A protein surface that mixes exposed aromatic rings, charged side chains and open stretches of backbone poses a double problem. A binder must cover the nonpolar patches while giving each polar group it buries a replacement for the water it displaces. The target here, a glutaredoxin-like protein, presents such a surface across several helices and loops.

Target sequence: MVHASLILRSLRLTLFTKADCGLCVTAKEAVQNFRKSNSSARYSEVDIMGTGNEKWHDAYFGYKVFDVPVLHLEKEDSPKILKLMHRFTKEEIETKSKEL

The starting design is a helical minibinder of 77 residues: SAEELRRRVDALAGHFGDLVRMYARARSRRARRRVVRLFRLMVRAINHLLRDPELTGAQRRLLLRMRREARRVIRAN

Predicted starting complex, target first:
Amino acid sequence: MVHASLILRSLRLTLFTKADCGLCVTAKEAVQNFRKSNSSARYSEVDIMGTGNEKWHDAYFGYKVFDVPVLHLEKEDSPKILKLMHRFTKEEIETKSKEL
Amino acid sequence: SAEELRRRVDALAGHFGDLVRMYARARSRRARRRVVRLFRLMVRAINHLLRDPELTGAQRRLLLRMRREARRVIRAN
């Protein structure tokens, strides 16, 4: 793995959540634990019930799916998006991030 | 796949528990209507999973129990 590639391709995490969601609480804890060991990773949350997030609501909690929480893992300057859904641990986030 | 189905059934059960707690806490007609709408969506998701041929007997029994309770809430409102 090229050292410069690691610097230029910093990790970005996006967690798709909603209020009143027990699974989402657990997922946030896993992400927080991952971030303790990976402080350079950028992190944001998207409330899928929020105004303007209708496509995410439809994709991840709409008719027939009920998939939140969903975690997107991305690297800068790459179109590749990896996903973890429902239940996941810090270790699974670490493993998945290495596949980017 | 059987693993994908397992994950979806487990997640749906978690969301079902969240809806039950939300219904118990609903203090207004608006809040109650919101939860009942989510129970209606839940029944559609349950019915979709019930058609999956890889469903185990235990998974089927769980889905049927959740559907029965969701329908009871819907009928009461």

All structures and outcomes here are computed rather than measured, with effects on binding predicted from scores given to modelled interfaces.

The binder begins with two helices against the site. From the first, Leu12 and His15 lie against the target's Phe66, Arg8 pairs with the target's Asp67, and Asp18 meets the target loop running from Asp20 to Gly22. From the second, Leu41, Met42 and Ala45 also gather around Phe66. Each trial makes one mutation in the binder and is compared with the baseline, the best design up to that point.

Trial 1 is H15M. The binder's His15 rests against the target's Phe61, Phe66 and Val68 and hydrogen-bonds to the backbone of the latter two. Computed binding goes down sharply, and the variant has no reliably modelled pose. Methionine can cover a nonpolar surface but lacks the ring nitrogens of histidine, so it probably leaves the target's backbone without partners.

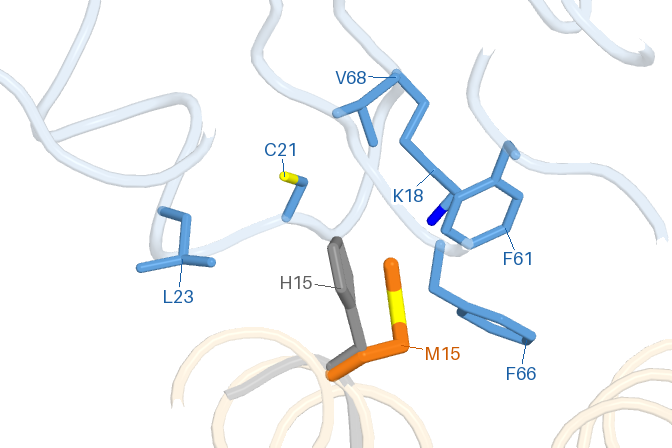
H15M laid onto the baseline's pose near the target's Phe61, Phe66 and Val68, with the old side chain gray, the new one orange and target residues blue. Here and below, any dashes link polar atoms that lie close in one sampled model; the text counts only contacts that most of the models share.

Trial 2, A11M, lengthens a small side chain that sits against the target's His86. The calculation strongly disfavors it. Met11 keeps His86 and reaches the target's Leu23 and Phe66, while the binder's Leu19 and Leu41 pick up Phe66 and Gly62, respectively. However, its His15 loses Phe61, Ala45 loses Phe66 and His48 loses Lys64. The extra bulk seems to shift both helices on the site.

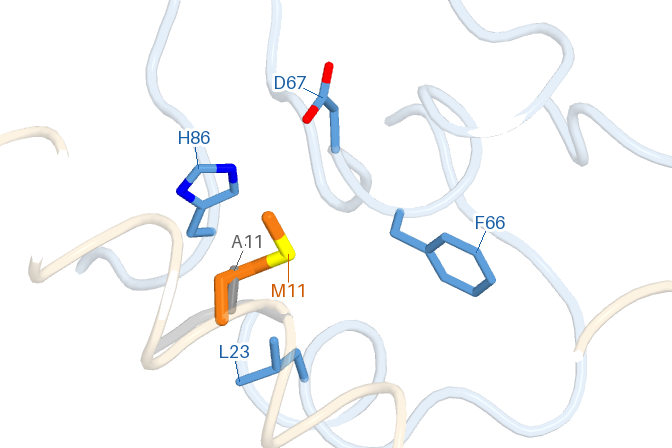
A11M with the target's Leu23, Phe66, Asp67 and His86.

In trial 3, D18L replaces an aspartate that lies against the target's Asp20 and Cys21 and hydrogen-bonds to the backbone of Gly22. The variant is far inferior by the score and cannot be placed on the target with confidence. Leucine resembles aspartate in shape but cannot accept a hydrogen bond, which suggests that this loop needs a polar partner.

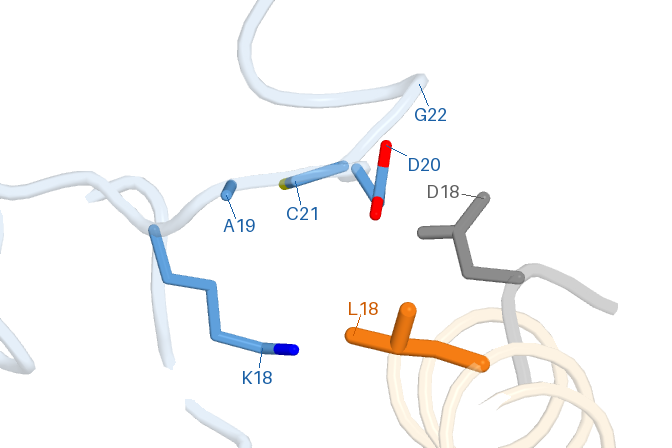
D18L beside the target's Asp20, Cys21 and Gly22.

Trial 4 brings a branched side chain, through A11L, to the spot where alanine touches the target's His86. It underperforms in silico. Leu11 still contacts only His86. Elsewhere, the binder's His15 and Asp18 engage the target's Lys18 and its Arg34 bonds to the backbone of Met49, while its His48 leaves Lys64. As with methionine, a larger residue apparently forces an adjustment that the added contacts do not repay.

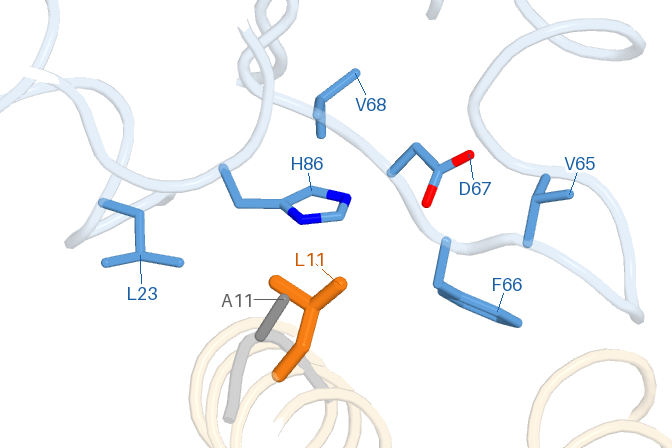
A11L with the target's Leu23, Phe66 and His86.

Trial 5, A11Y, puts an aromatic ring in place of the same alanine next to the target's His86. The modelled interface deteriorates severely, leaving no dependable pose. Tyrosine can stack on histidine in principle, but the results with three larger residues point to a shortage of room here.

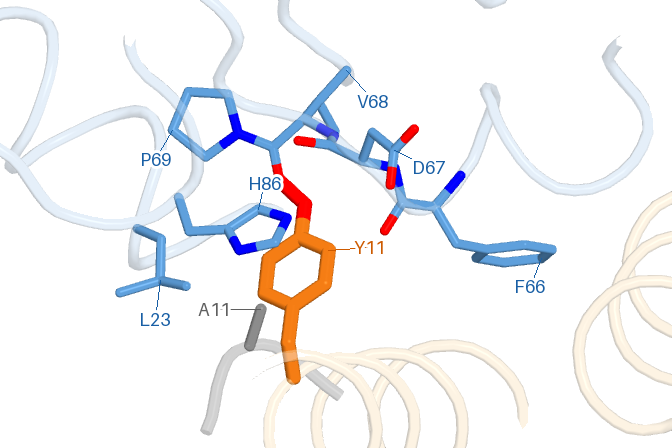
A11Y near the target's Phe66, Pro69 and His86.

In trial 6, D18K reverses the charge of the binder residue that touches the target's Asp20 and Cys21 and bonds to Gly22. Predicted binding falls steeply, and the pose again becomes uncertain. A lysine near Asp20 might look complementary, but it is long and, like leucine, cannot accept a hydrogen bond. Both results fit a need for a short acceptor facing the backbone NH of Gly22.

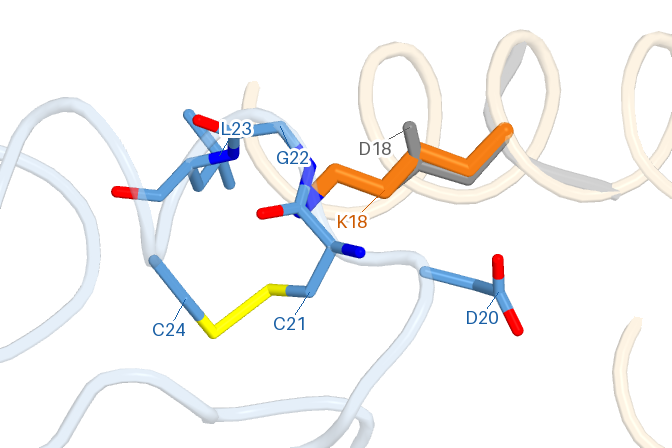
D18K laid onto the baseline's pose beside the target's Asp20, Cys21 and Gly22.

Trial 7, H15N, substitutes an amide for the imidazole that bonds to the backbone of the target's Phe66 and Val68. It is heavily disfavored by the calculation. Asn15 still contacts Phe61 and Phe66 and keeps the bond to Phe66, and the binder's Leu38 gains Phe61, but both the packing and the bond to Val68 disappear. Polarity alone seems insufficient, since the smaller amide does not span both backbone sites.

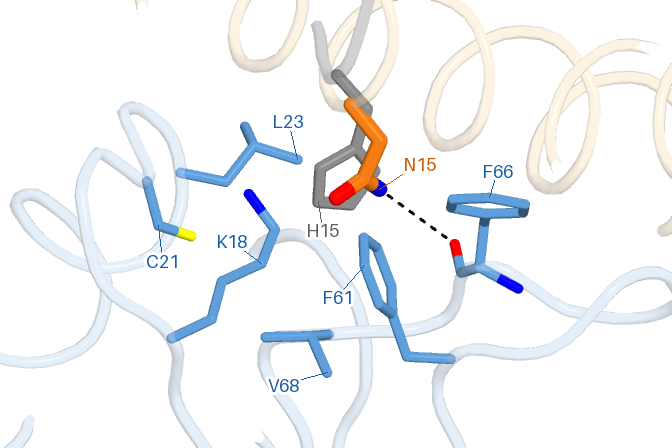
H15N with the target's Phe61, Phe66 and Val68.

Trial 8 is H15I, at the same histidine nestled against the target's Phe61, Phe66 and Val68. The variant underperforms badly in silico, with no trustworthy placement. Isoleucine offers no side-chain hydrogen bonds. Together, the three replacements suggest that this position needs both the polar atoms and the reach of the imidazole ring.

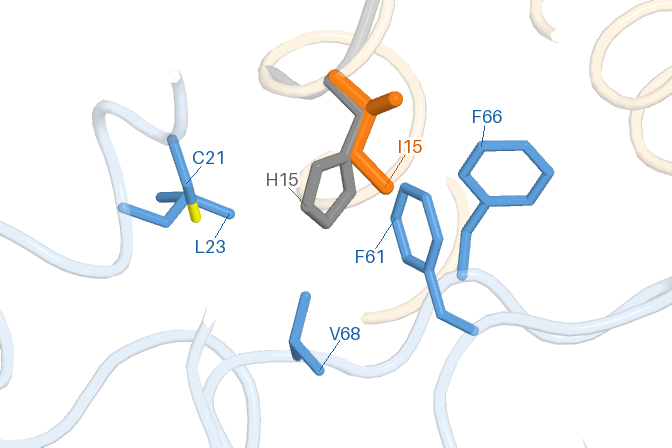
H15I laid onto the baseline's pose among the target's Phe61, Phe66 and Val68.

Trial 9 turns to the second helix with R34Y, where the arginine has no consistent contact with the target. The score is essentially unchanged, and the baseline stays. Tyr34 settles against the target's Met49 and the binder's Leu38 gains Phe61, while its His15 stops packing against Val68. These gains and losses may simply cancel.

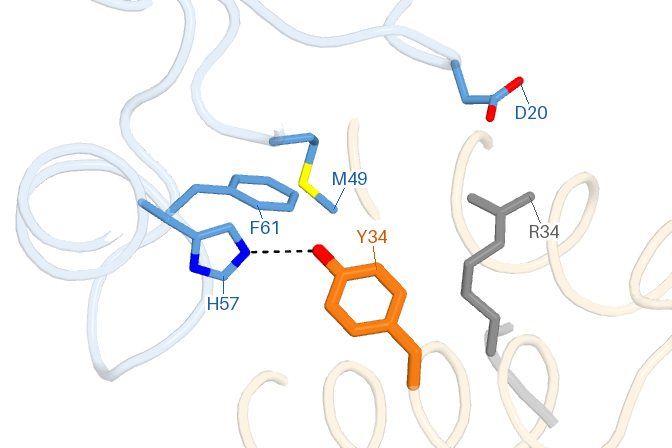
R34Y with the target's Asp20, Met49, His57 and Phe61.

Trial 10, L55V, shortens a residue in a binder loop that makes no lasting contact with the target. The variant is superior by the score and becomes the baseline. Val55 is likewise out of contact, so the interface offers no explanation. An effect on the binder's own fold is possible but unproven.

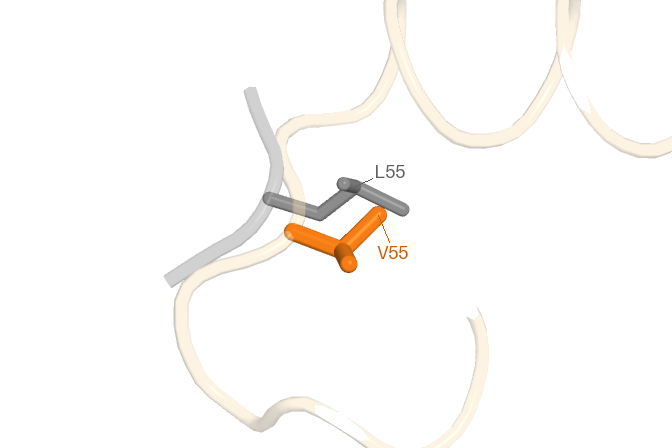
L55V, with no target residue close enough to be drawn.

In trial 11, L41H exchanges a leucine lying against the target's Phe66 for a polar ring. Computed binding holds about level, and leucine is retained. His41 touches the target's Gly62 and Tyr63 as well as Phe66. The broader contact may be offset by the cost of partly burying a polar group.

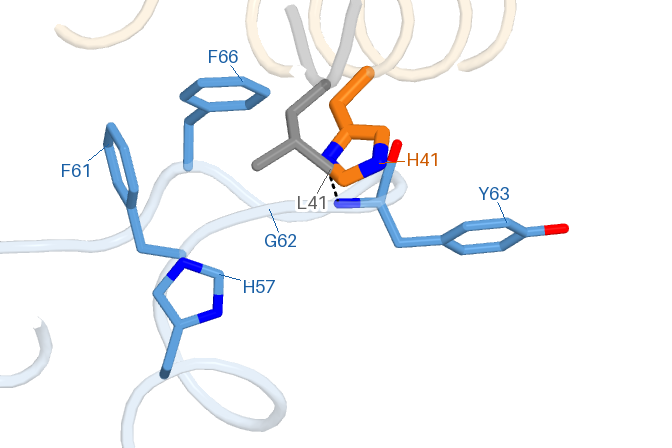
L41H with the target's Gly62, Tyr63 and Phe66.

Trial 12, R7Q, removes a positive charge from a binder position that only grazes the target's His86. The calculation favors it, and it joins L55V in the baseline. Gln7 makes the same marginal contact, so the contacts do not account for the gain. Reduced repulsion between an arginine-rich binder and the target's nearby Arg87 is one conjecture.

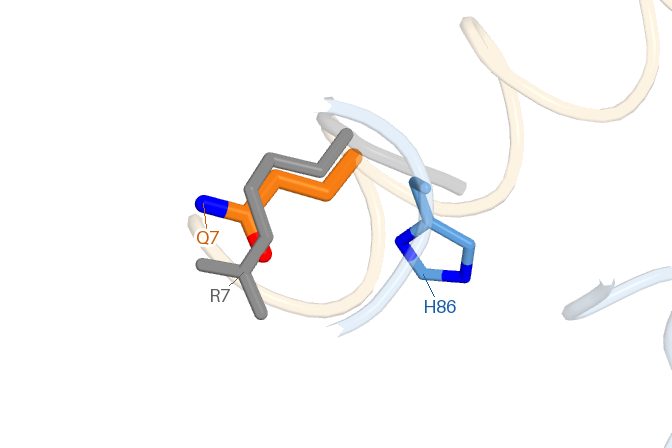
R7Q beside the target's His86.

Trial 13, G14D, adds a carboxylate in the first helix, where glycine has no regular contact with the target. The modelled interface improves, and the mutation is carried forward. Asp14 lies against the target's Leu23 and forms a salt bridge with Arg87, which gives up its pairing with the binder's Asp10. The binder's His15 loses Phe61 but recovers its bond to the Phe66 backbone, which had lapsed in the baseline. Its Leu19 gains Phe66, and its Ala45 moves from Phe66 to Tyr63. Aspartate at 14 is plausibly the better placed partner for Arg87, and replacing a flexible glycine may also steady the helix.

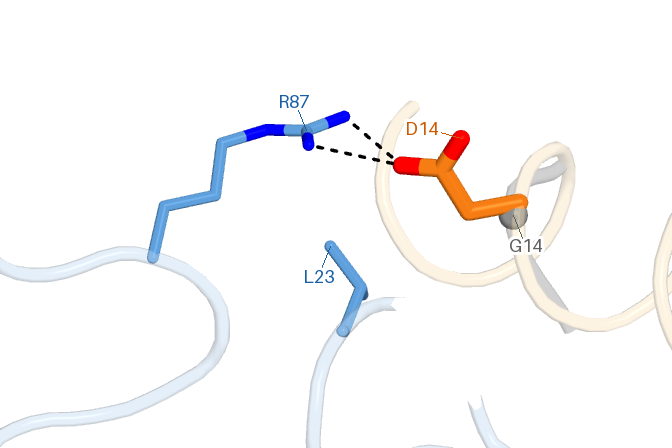
G14D with the target's Leu23 and Arg87.

Trial 14, M42Q, swaps the methionine against the target's Phe66 for a polar residue of similar length. Computed binding goes down. Gln42 still touches Phe66, and the binder's Ala45 and His48 regain Phe66 and Lys64, respectively. However, its His15 loses the bond to Phe66, Leu19 leaves that ring, and Arg44 leaves Tyr63. An amide is probably a poorer cover for a phenyl ring than a thioether, and costlier to strip of water.

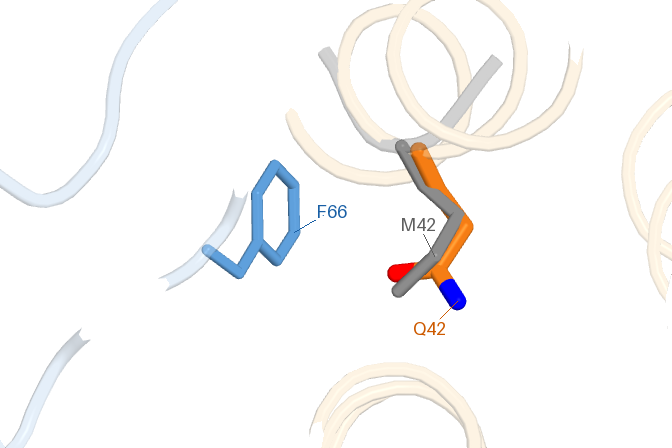
M42Q against the target's Phe66.

In trial 15, L41F enlarges a leucine that in the current baseline touches the target's Gly62, Tyr63 and Phe66. The variant is inferior by the score. Phe41 keeps Gly62 and Phe66 but not Tyr63. The binder's His15 returns to Phe61 and loses its bond to Phe66, its Leu19 comes off Phe66, and its Ala45 slips back from Tyr63 to Phe66. Since histidine was tolerated in an earlier baseline, the likely difficulty is the greater size of the phenyl ring.

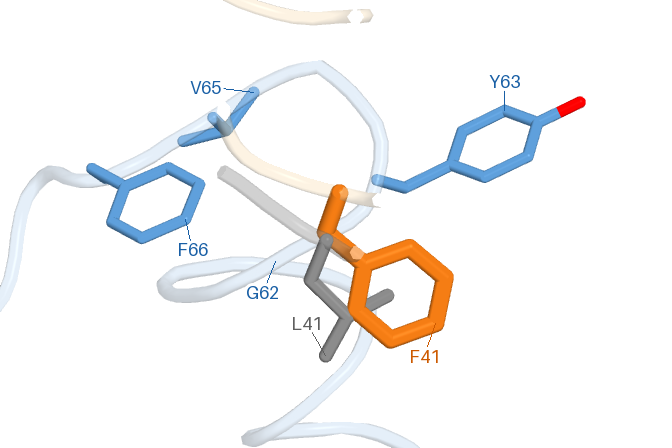
L41F with the target's Gly62, Tyr63 and Phe66.

Trial 16, L38M, alters a leucine that only brushes the target's Lys18, Met49 and Phe66. It underperforms in silico. Met38 stays in faint contact with Met49 and Phe66. The binder's His15 gains Phe61 and its Ala45 gains Phe66, but its Leu19 loses Phe66, and both Ala45 and His48 lose Tyr63. The direct contacts explain little, though the branched leucine may help hold the helices in register.

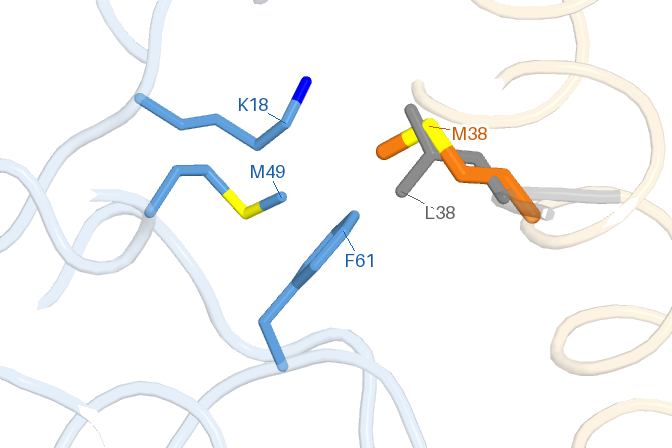
L38M with the target's Lys18, Met49 and Phe61.

The best design overall carries R7Q+G14D+L55V. It is far superior to the start by the score, and its interface is predicted with confidence.

Final sequence: SAEELRQRVDALADHFGDLVRMYARARSRRARRRVVRLFRLMVRAINHLLRDPEVTGAQRRLLLRMRREARRVIRAN

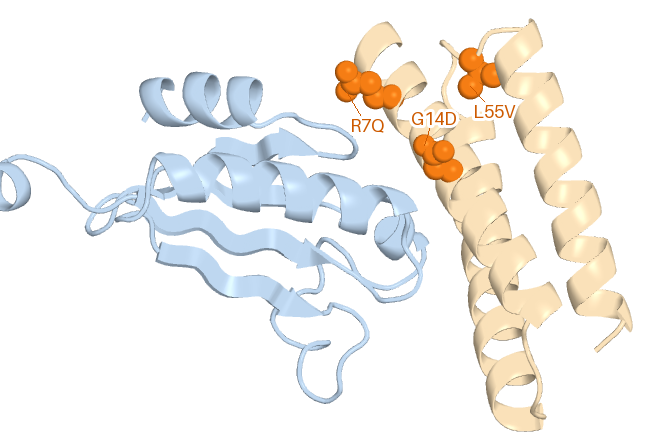
The final complex, with the target pale blue, the binder pale orange and the side chains that differ from the start shown as orange spheres.

The predictions favor a binder that satisfies this target's exposed backbone while enclosing its Phe66. In the first helix, that means histidine at 15 to bond to the backbone of Phe66 and Val68, aspartate at 18 for the backbone of Gly22, and aspartate at 14 to meet Arg87 and Leu23. Position 11, facing His86, does best with the small alanine. The binder's Leu12, Leu19, Leu41 and Met42 form a nonpolar collar around Phe66, while its Arg44, Ala45 and His48 lie along Tyr63. Salt bridges from its Arg8 to Asp67 and from its Arg34 to Asp20 complete the modelled interface, although Arg8 is untested and Arg34 could be replaced in the starting design with little effect. Glutamine at 7 and valine at 55 are also preferred, for reasons the contacts leave open.

The calculations argue against bulk at 11, nonpolar residues or a shorter amide at 15, and leucine or lysine at 18. In the second helix, they disfavor glutamine at 42, phenylalanine at 41 and methionine at 38, each of which draws Leu19 off the target's Phe66 and costs contact with Tyr63. Additional nonpolar contact is predicted to be a poor bargain here when it disturbs the backbone hydrogen bonds or the seating of the helices.